# Fitting an antibody to a helix and its neighbouring loop

Let's begin with the surface our antibody covers: one face of a helix, the loop that follows it, and a small piece of an earlier loop. It carries several acidic side chains, alongside a hydrophobic patch of proline, valine and phenylalanine. It belongs to a thiamine-binding protein domain-containing protein from Actinomycetota.

Here is that target: MARLDFTVEPFHEGRPGAHVTAPVDALSERGVEVDFGAFGTSCEIDPDALPEAIADVVRAAFANGATRLTIEVAGGDGESA

And here is our starting binder, an antibody Fv: VH: QVQLQESGPGLVKPSETLSLTCTVSGFPVTKISIHWVRQAPGKGLEWLGVIYRTGSTNYNTPFTSRLTISVDTSKNQFSLKLSSVTAADTAVYYCARNRFNALDHWGQGTLVTVSS VL: EIVLTQSPDFQSVTPKEKVTITCRASQSVNIFLHWYQQKPDQSPKLLIKHVSELDSGIPSRFSGSGSGTDFTLTINSLEAEDAATYYCQQSLRLPRTFGQGTKLEIK

A model of the two together, with the target as the first chain:
């Protein structure tokens, strides 16, 4: 699983607009559960599905009035040693 | 304006399979997920499962062995099958559209009674 | 699974009173808490999404508040048509879960 973290601006704690909630809905529509908090949204996604999930997040955020979207992607935690 | 309409047999015998359809108008079934929710007479709402716009599904844990949710894009319909039914499966069954994380449109519901 | 517990289960109310219904989640659902109204023999109807955002066409006498685990639905001046059962619902974790419902009846 890969880790996807993102933040959507503007953000008002307790009163997020559609630009913040629509990306969460887009991930939910792919069967992805998220951690949603003050420092942004994070989830784990199958690496093969990751490009399309990112596209859906970007599309949903900017279609709904986002002014900035910051995305961080980390490869699957293969921390074995 | 999206409209959802459930239809089904009304009466199903124990141990048989309950089959329902949800007909969608005003919106293509390929662009949304549909959730199924049921309500036993006089009881609360119970989430059954979802089919996503990708065609993949998730079912509530008690139903994973008996429940199948599917889509027919040519008929613009969703389907629910619940096998091996008992009297405990008697309920009104709803299909509902998810949008912005909430179920914003519901069908009228269809009662299915499981009885000999 | 996240359990949602509503209070009260039942309330007999008079028109024009302020009514509050609470919903408590067994673990945080952040803002992914929604409220539905179900009148007798009808389908549920979405009232409020994301704690406090009224759905289109919902009267302003309805409001919602809270975050995390504790949520409140308020009807500021009850009307006779508001006699219904109200459900909270969380959408953060699968399975999606509903509260057990709060039935409001007119005195």
């Amino acid at each position: 699983m890969a880790r996807l973290d993102f933040t959507v601006e503007p953000f008002h704690e307790g009163r997020p607009g559609a630009h913040v909630t629509a990306p969460v809905d887009a991930l939910s529509e792919r069967g992805v559960e998220v951690d949603f908090g003050a420092f942004g949204t994070s989830c784990e996604i199958d690496p093969d599905a990751l490009p399309e999930a990112i596209a859906d997040v970007v599309r949903a955020a900017f279609a709904n009035g986002a002014t900035r979207l910051t995305i961080e992607v980390a490869g699957g935690d293969g921390e074995s040693a | 304006q999206v409209q959802l309409q459930e239809s089904g047999p009304g009466l199903v015998k124990p141990s048989e399979t309950l089959s329902l359809t949800c007909t969608v108008s005003g919106f293509p079934v390929t662009k949304i997920s549909i959730h199924w929710v049921r309500q036993a007479p006089g009881k609360g709402l119970e989430w059954l499962g979802v089919i996503y716009r990708t065609g993949s599904t998730n079912y509530n844990t008690p139903f994973t062995s008996r429940l199948t949710i599917s889509v027919d894009t040519s008929k613009n319909q969703f389907s629910l099958k619940l096998s091996s039914v008992t009297a405990a499966d008697t309920a009104v069954y709803y299909c509902a559209r998810n949008r912005f994380n909430a179920l914003d449109h519901w069908g009228q519901g269809t009662l299915v009674t499981v009885s000999s | 699974e996240i359990v949602l517990t509503q209070s009260p289960d039942f309330q007999s109310v008079t028109p024009k009173e302020k009514v509050t219904i609470t919903c408590r989640a067994s673990q945080s659902v952040n803002i992914f808490l929604h409220w539905y109204q179900q009148k007798p023999d009808q389908s549920p109807k979405l009232l409020i999404k994301h704690v406090s955002e009224l759905d289109s066409g919902i009267p302003s006498r309805f409001s919602g508040s809270g975050s995390g685990t504790d949520f409140t639905l308020t009807i500021n001046s009850l009307e006779a048509e508001d006699a219904a059962t109200y459900y909270c619902q969380q959408s953060l974790r699968l399975p999606r879960t509903f509260g057990q419902g709060t039935k409001l009846e007119i005195k």

Every structure and outcome we discuss is a computational prediction, and none comes from an assay. Binder residues carry H: for the heavy chain or L: for the light, and target residues have no prefix. Numbering runs sequentially along each chain. Each round is built on the running best and compared with it.

## Round 1: H:Ser33 to Thr and H:Asn98 to Gln

In the presence of these two substitutions, predicted binding appears enhanced. H:Ser33 hydrogen-bonds to Glu29 on the helix, whereas threonine bonds to that residue's backbone and also rests against it. H:Asn98 bonds to Asp25 and Glu29, while the longer glutamine bonds to Asp25 and Ser28 and lies against Glu29. A snugger fit around Glu29 may be the benefit, though we cannot divide the credit. We carry both forward.

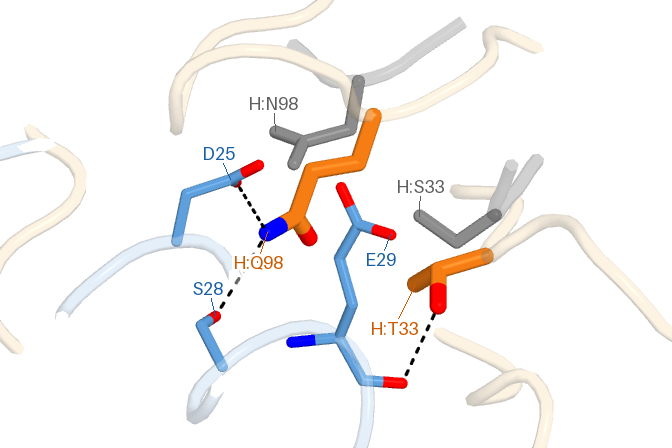
H:Ser33 to Thr and H:Asn98 to Gln beside Asp25, Ser28 and Glu29, with old side chains gray, new ones orange and target residues blue. Each close-up shows one of several predicted models, with close polar atoms joined by dashes; only those that persist from model to model count as bonds in the text.

## Round 2: L:Ile31 to Met

Think of L:Ile31 to Met as a large downgrade to predicted binding. Isoleucine sits against Pro16, but with methionine the complex cannot be modelled reliably, so we have no new contacts to read. Perhaps a compact, branched side chain suits the proline ring better than a long, flexible one. We keep isoleucine.

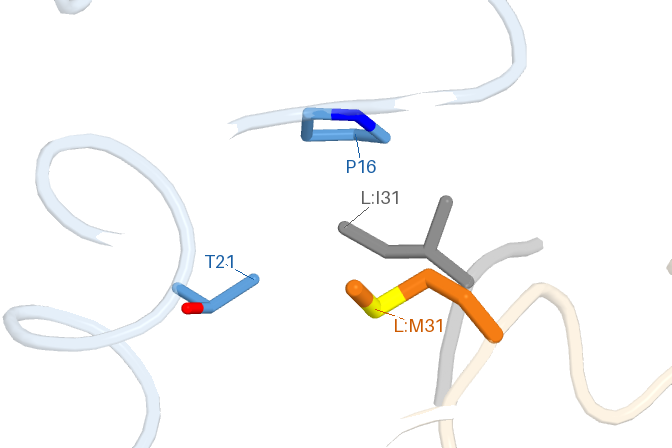
L:Ile31 to Met, with Pro16 and Thr21.

## Round 3: H:Arg53 to Lys and L:Leu94 to Arg

With this pair, the binder may well bind more avidly, according to the prediction. Lysine keeps the arginine's salt bridge to Asp56 and adds one to Glu29, though it remains near the like charge of Arg30. L:Arg94 lies against Glu33, as leucine does, and adds hydrogen bonds to the backbone of Gly31 and, through its own backbone, to Glu33. Either substitution could help on this acidic surface, and both join the running best.

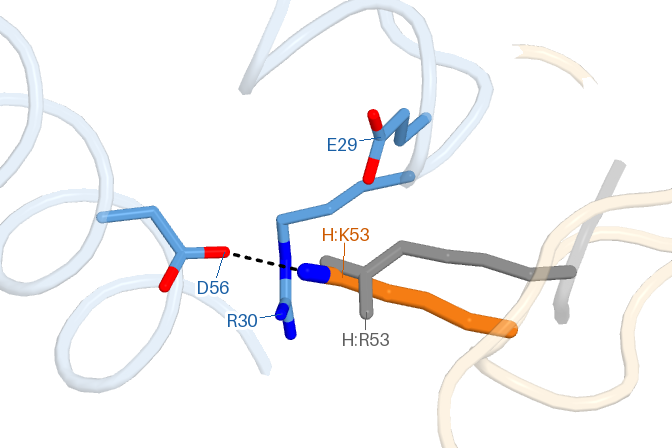
H:Arg53 to Lys, with Glu29, Arg30 and Asp56.

## Round 4: L:Ile31 to Val and L:Arg94 to Leu

In the presence of these substitutions, modelled binding appears diminished. The smaller valine still touches Pro16. Leucine retains the contacts with Glu33 but gives up the bond to Gly31, along with the positive charge. That suggests the arginine is useful, although the valine may share the blame. We keep neither.

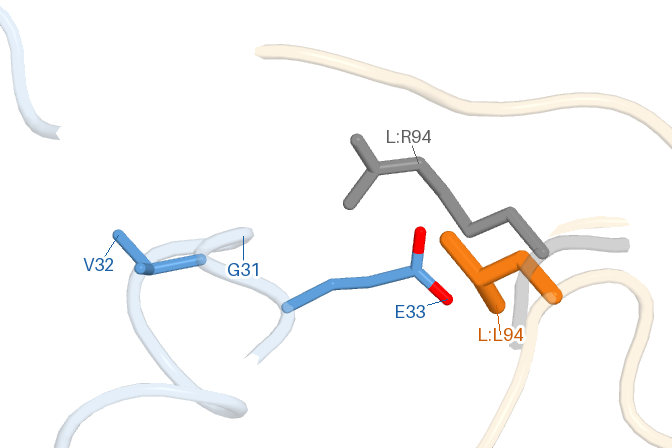
L:Arg94 to Leu, with Gly31, Val32 and Glu33.

## Round 5: L:Phe32 to Ile

Think of L:Phe32 to Ile as roughly neutral for predicted binding. The aromatic ring touches both Val24 and Phe36, while isoleucine reaches only Phe36. Other light-chain residues pick up contacts with Arg15, Thr21 and Phe36, which may compensate. Phenylalanine stays.

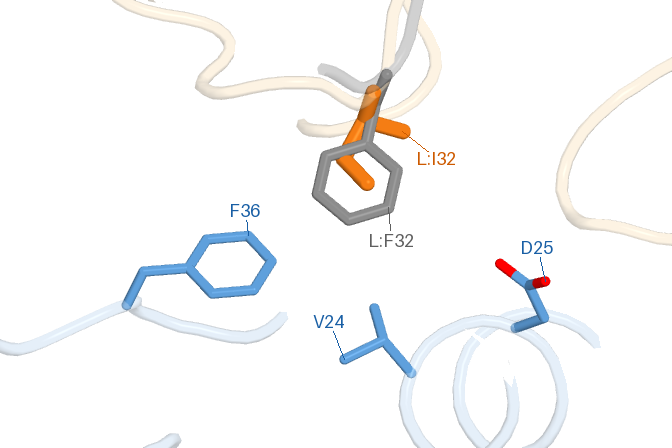
L:Phe32 to Ile, with Val24, Asp25 and Phe36.

## Round 6: H:Asn101 to Leu

With H:Asn101 to Leu, the binder is expected to bind less avidly. Asparagine, in the third heavy-chain loop, hydrogen-bonds to Asp25 and Ser28. Leucine nestles against Val24, Asp25 and Ser28, but only its backbone can bond to Asp25. The two side chains are similar in size, so I infer that hydrophobic contact is a poor trade for the amide's bonds. We keep asparagine.

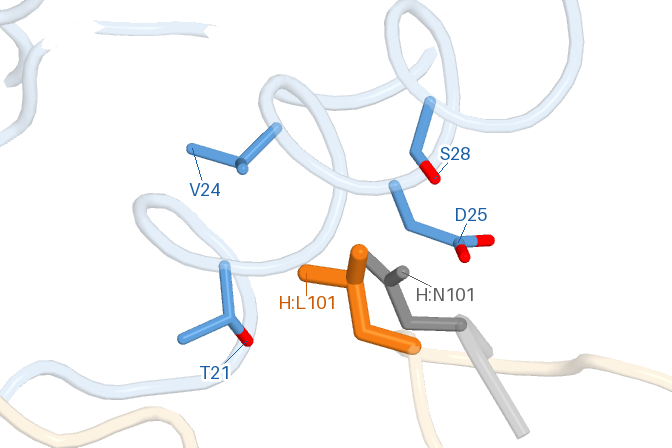
H:Asn101 to Leu, with Thr21, Val24, Asp25 and Ser28.

## Round 7: H:Leu103 to Phe

In the presence of H:Leu103 to Phe, computed binding appears enhanced. Neither residue makes lasting contact with the target, so the contacts don't explain this. The larger ring might brace the third heavy-chain loop, but that is conjecture. Phenylalanine goes forward.

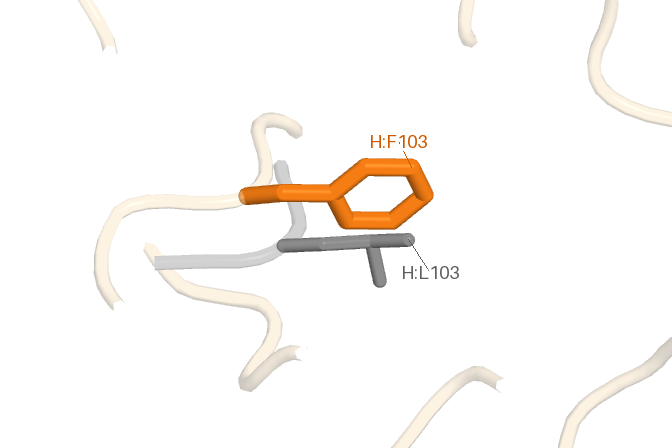
H:Leu103 to Phe, with no target residue near enough to draw.

## Round 8: H:Thr54 to Glu

Think of H:Thr54 to Glu as a downgrade to predicted binding. Both side chains lie against Arg30, yet glutamate forms no salt bridge with it. Next door, H:Lys53 shifts its salt bridge from Asp56 to Glu29 and loses its backbone bond and packing with Glu29. The added acid may be unsettling its neighbour. Threonine stays.

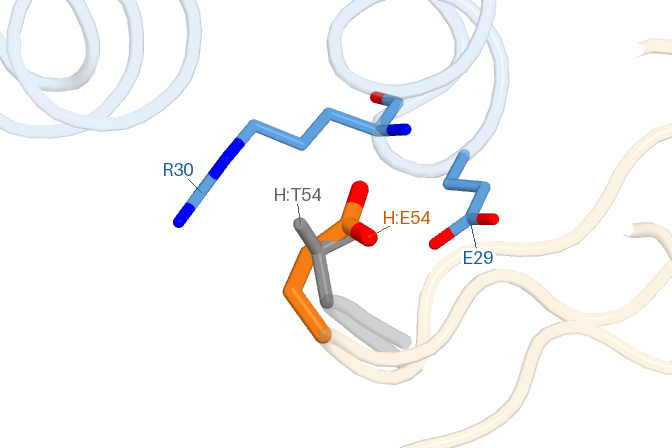
H:Thr54 to Glu, with Glu29 and Arg30.

## Round 9: H:Arg99 to Ile and L:Asn30 to Asp

With these two, the binder is predicted to bind far less avidly. The direct contacts hardly explain it: H:Arg99 only grazes Asp25, isoleucine only grazes Glu29, and L:Asp30 still touches Phe36. Nearby heavy-chain residues do lose some contacts with Thr21 and Glu29. Both substitutions also make the binder more negative, which plausibly hurts against an acidic site. We drop both.

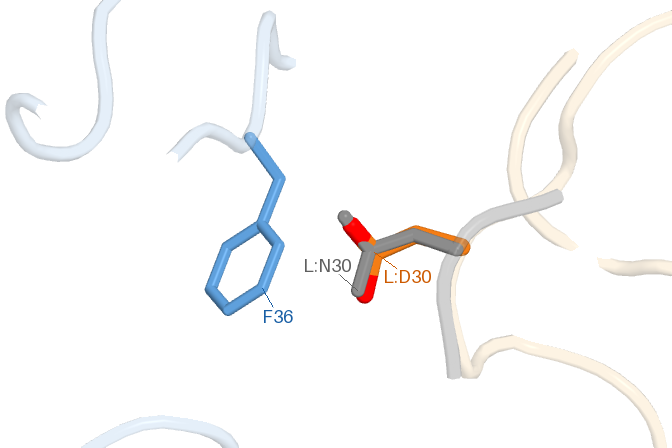
L:Asn30 to Asp, beside Phe36.

## Round 10: L:Asn30 to Glu and L:Asp55 to Glu

In the presence of these glutamates, predicted binding appears essentially unaffected. L:Glu30 preserves the contact with Phe36, and neither acid at L:55 engages the target steadily. So negative charge seems tolerable at L:30, hinting that the previous round's trouble lies with losing H:Arg99, or with aspartate specifically. The running best is unchanged.

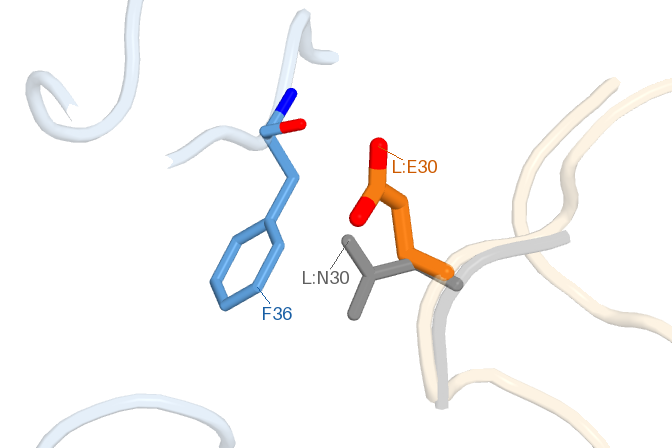
L:Asn30 to Glu, beside Phe36.

## Round 11: H:Asn101 to Tyr and L:Asn30 to Phe

Think of this aromatic pair as a severe downgrade to predicted binding. In the running best, H:Asn101 hydrogen-bonds to the helix backbone at Thr21 and Asp25, and L:Asn30 touches Phe36. The variant yields no trustworthy arrangement on the target. Tyrosine may be too bulky against the helix, but we cannot separate its effect from the phenylalanine's. Both asparagines stay.

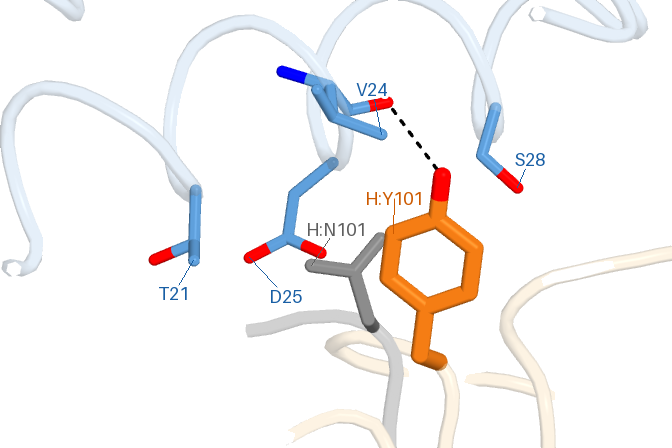
H:Asn101 to Tyr, with Thr21, Val24, Asp25 and Ser28.

## Round 12: L:Asn30 to Leu

With L:Asn30 to Leu, the binder may well bind less avidly, the prediction says. Both residues touch Phe36, so packing offers no clear explanation. In the starting complex, however, this asparagine also hydrogen-bonds to the backbone of Phe36, so the position may prefer a polar tip. We keep asparagine.

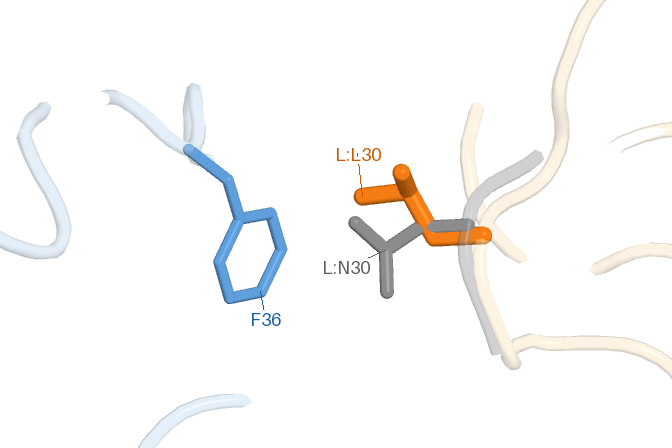
L:Asn30 to Leu, beside Phe36.

## Round 13: H:Thr33 to Lys

In the presence of H:Thr33 to Lys, modelled binding appears greatly diminished. Threonine fits against Glu29, bonding to both its backbone and its side chain. You might expect lysine to pair with that acid, but no dependable complex emerges. Probably there is too little room for so long a side chain. Threonine stays.

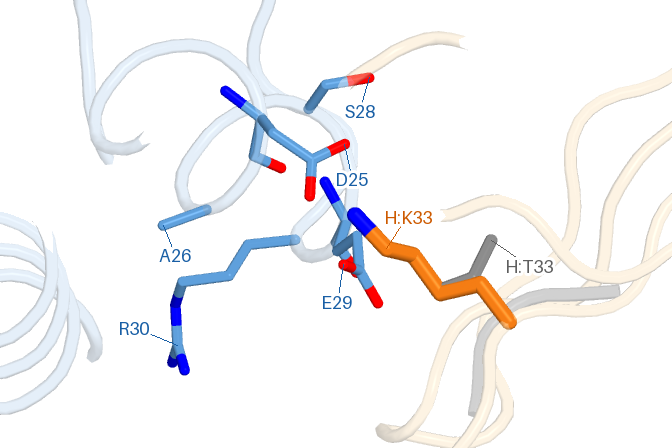
H:Thr33 to Lys, laid onto the earlier design's pose, with Asp25, Ala26, Ser28, Glu29 and Arg30.

## Round 14: L:Arg96 to Trp

Think of L:Arg96 to Trp as an upgrade to predicted binding. Arginine hydrogen-bonds to Ser28, while tryptophan merely brushes it, and H:Lys53 loses its salt bridge to Asp56. These contacts don't account for the gain. The ring may improve packing where the heavy and light chains meet. We carry tryptophan forward.

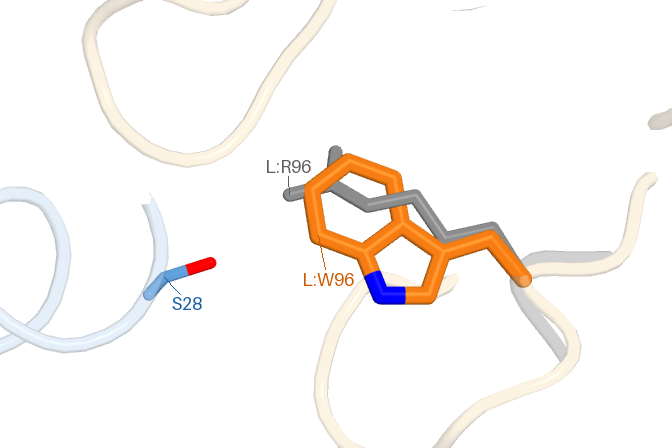
L:Arg96 to Trp, beside Ser28.

## Round 15: H:Gln98 to Arg and L:Ile31 to Trp

With these larger side chains, the binder is expected to bind far less avidly. Arginine bonds to Ser28 and gains a salt bridge to Glu29, but gives up glutamine's bond to Asp25. Meanwhile, H:Thr33 and H:Tyr52 lose contacts with the helix. Tryptophan touches Pro16 and Phe36, just as isoleucine does. Crowding at either position could outweigh the new salt bridge. We keep neither.

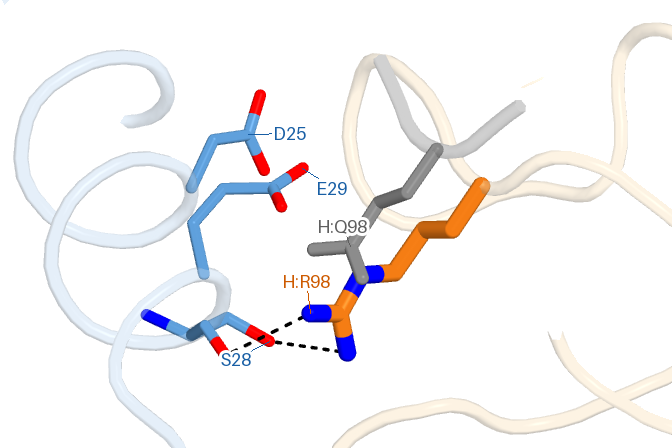
H:Gln98 to Arg, with Asp25, Ser28 and Glu29.

## Round 16: H:Asn101 to His and L:His50 to Ser

In the presence of this pair, computed binding appears sharply diminished. H:His101 lies against Val24, Asp25 and Ser28 and keeps its own backbone bond to Asp25, but lacks asparagine's bonds to the helix backbone. The short L:Ser50 loses histidine's contact with Thr21. Either loss could loosen the fit to the helix, and the running best stands.

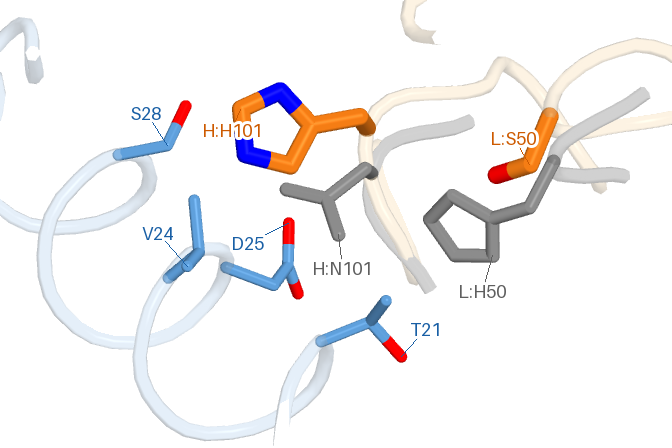
H:Asn101 to His and L:His50 to Ser, with Thr21, Val24, Asp25 and Ser28.

## What this target wants from a binder

The best design in the series comes from round 14, and its predicted binding is far better than the start's. It carries H:Thr33, H:Lys53, H:Gln98, H:Phe103, L:Arg94 and L:Trp96, and its interface is modelled with confidence.

Here is its sequence: VH: QVQLQESGPGLVKPSETLSLTCTVSGFPVTKITIHWVRQAPGKGLEWLGVIYKTGSTNYNTPFTSRLTISVDTSKNQFSLKLSSVTAADTAVYYCARQRFNAFDHWGQGTLVTVSS VL: EIVLTQSPDFQSVTPKEKVTITCRASQSVNIFLHWYQQKPDQSPKLLIKHVSELDSGIPSRFSGSGSGTDFTLTINSLEAEDAATYYCQQSLRRPWTFGQGTKLEIK

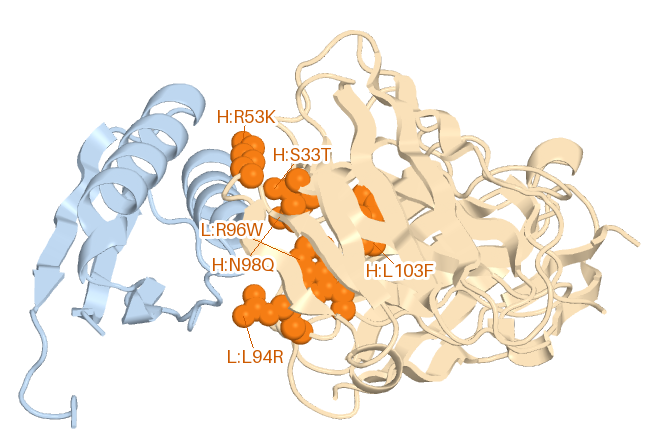
The whole final complex, with the target pale blue, the binder pale orange and side chains that differ from the start as orange spheres.

Along the helix, the predictions favor modest, uncharged hydrogen-bonding side chains: H:Thr33 at Glu29, H:Gln98 at Asp25 and Ser28, and H:Asn101 at the backbone of Thr21 and Asp25. H:Tyr52 covers the helix's end. Around that centre, they favor positive partners for the acids, with H:Lys53 at Glu29, L:Arg94 at Glu33 and L:Arg93 at Asp35.

Over Pro16, Val24 and Phe36, they favor hydrophobic cover from L:Ile31 and either phenylalanine or isoleucine at L:32, with a polar neighbour at L:30. They also favor aromatic rings at H:103 and L:96, for reasons the target contacts leave open.

What should we avoid? The predictions argue against replacing H:Asn101, and against lysine at H:33, glutamate at H:54, leucine at L:30 and methionine at L:31. Even on this acidic surface, they seem to favor positive charge only where it leaves the close hydrogen bonds to the helix intact.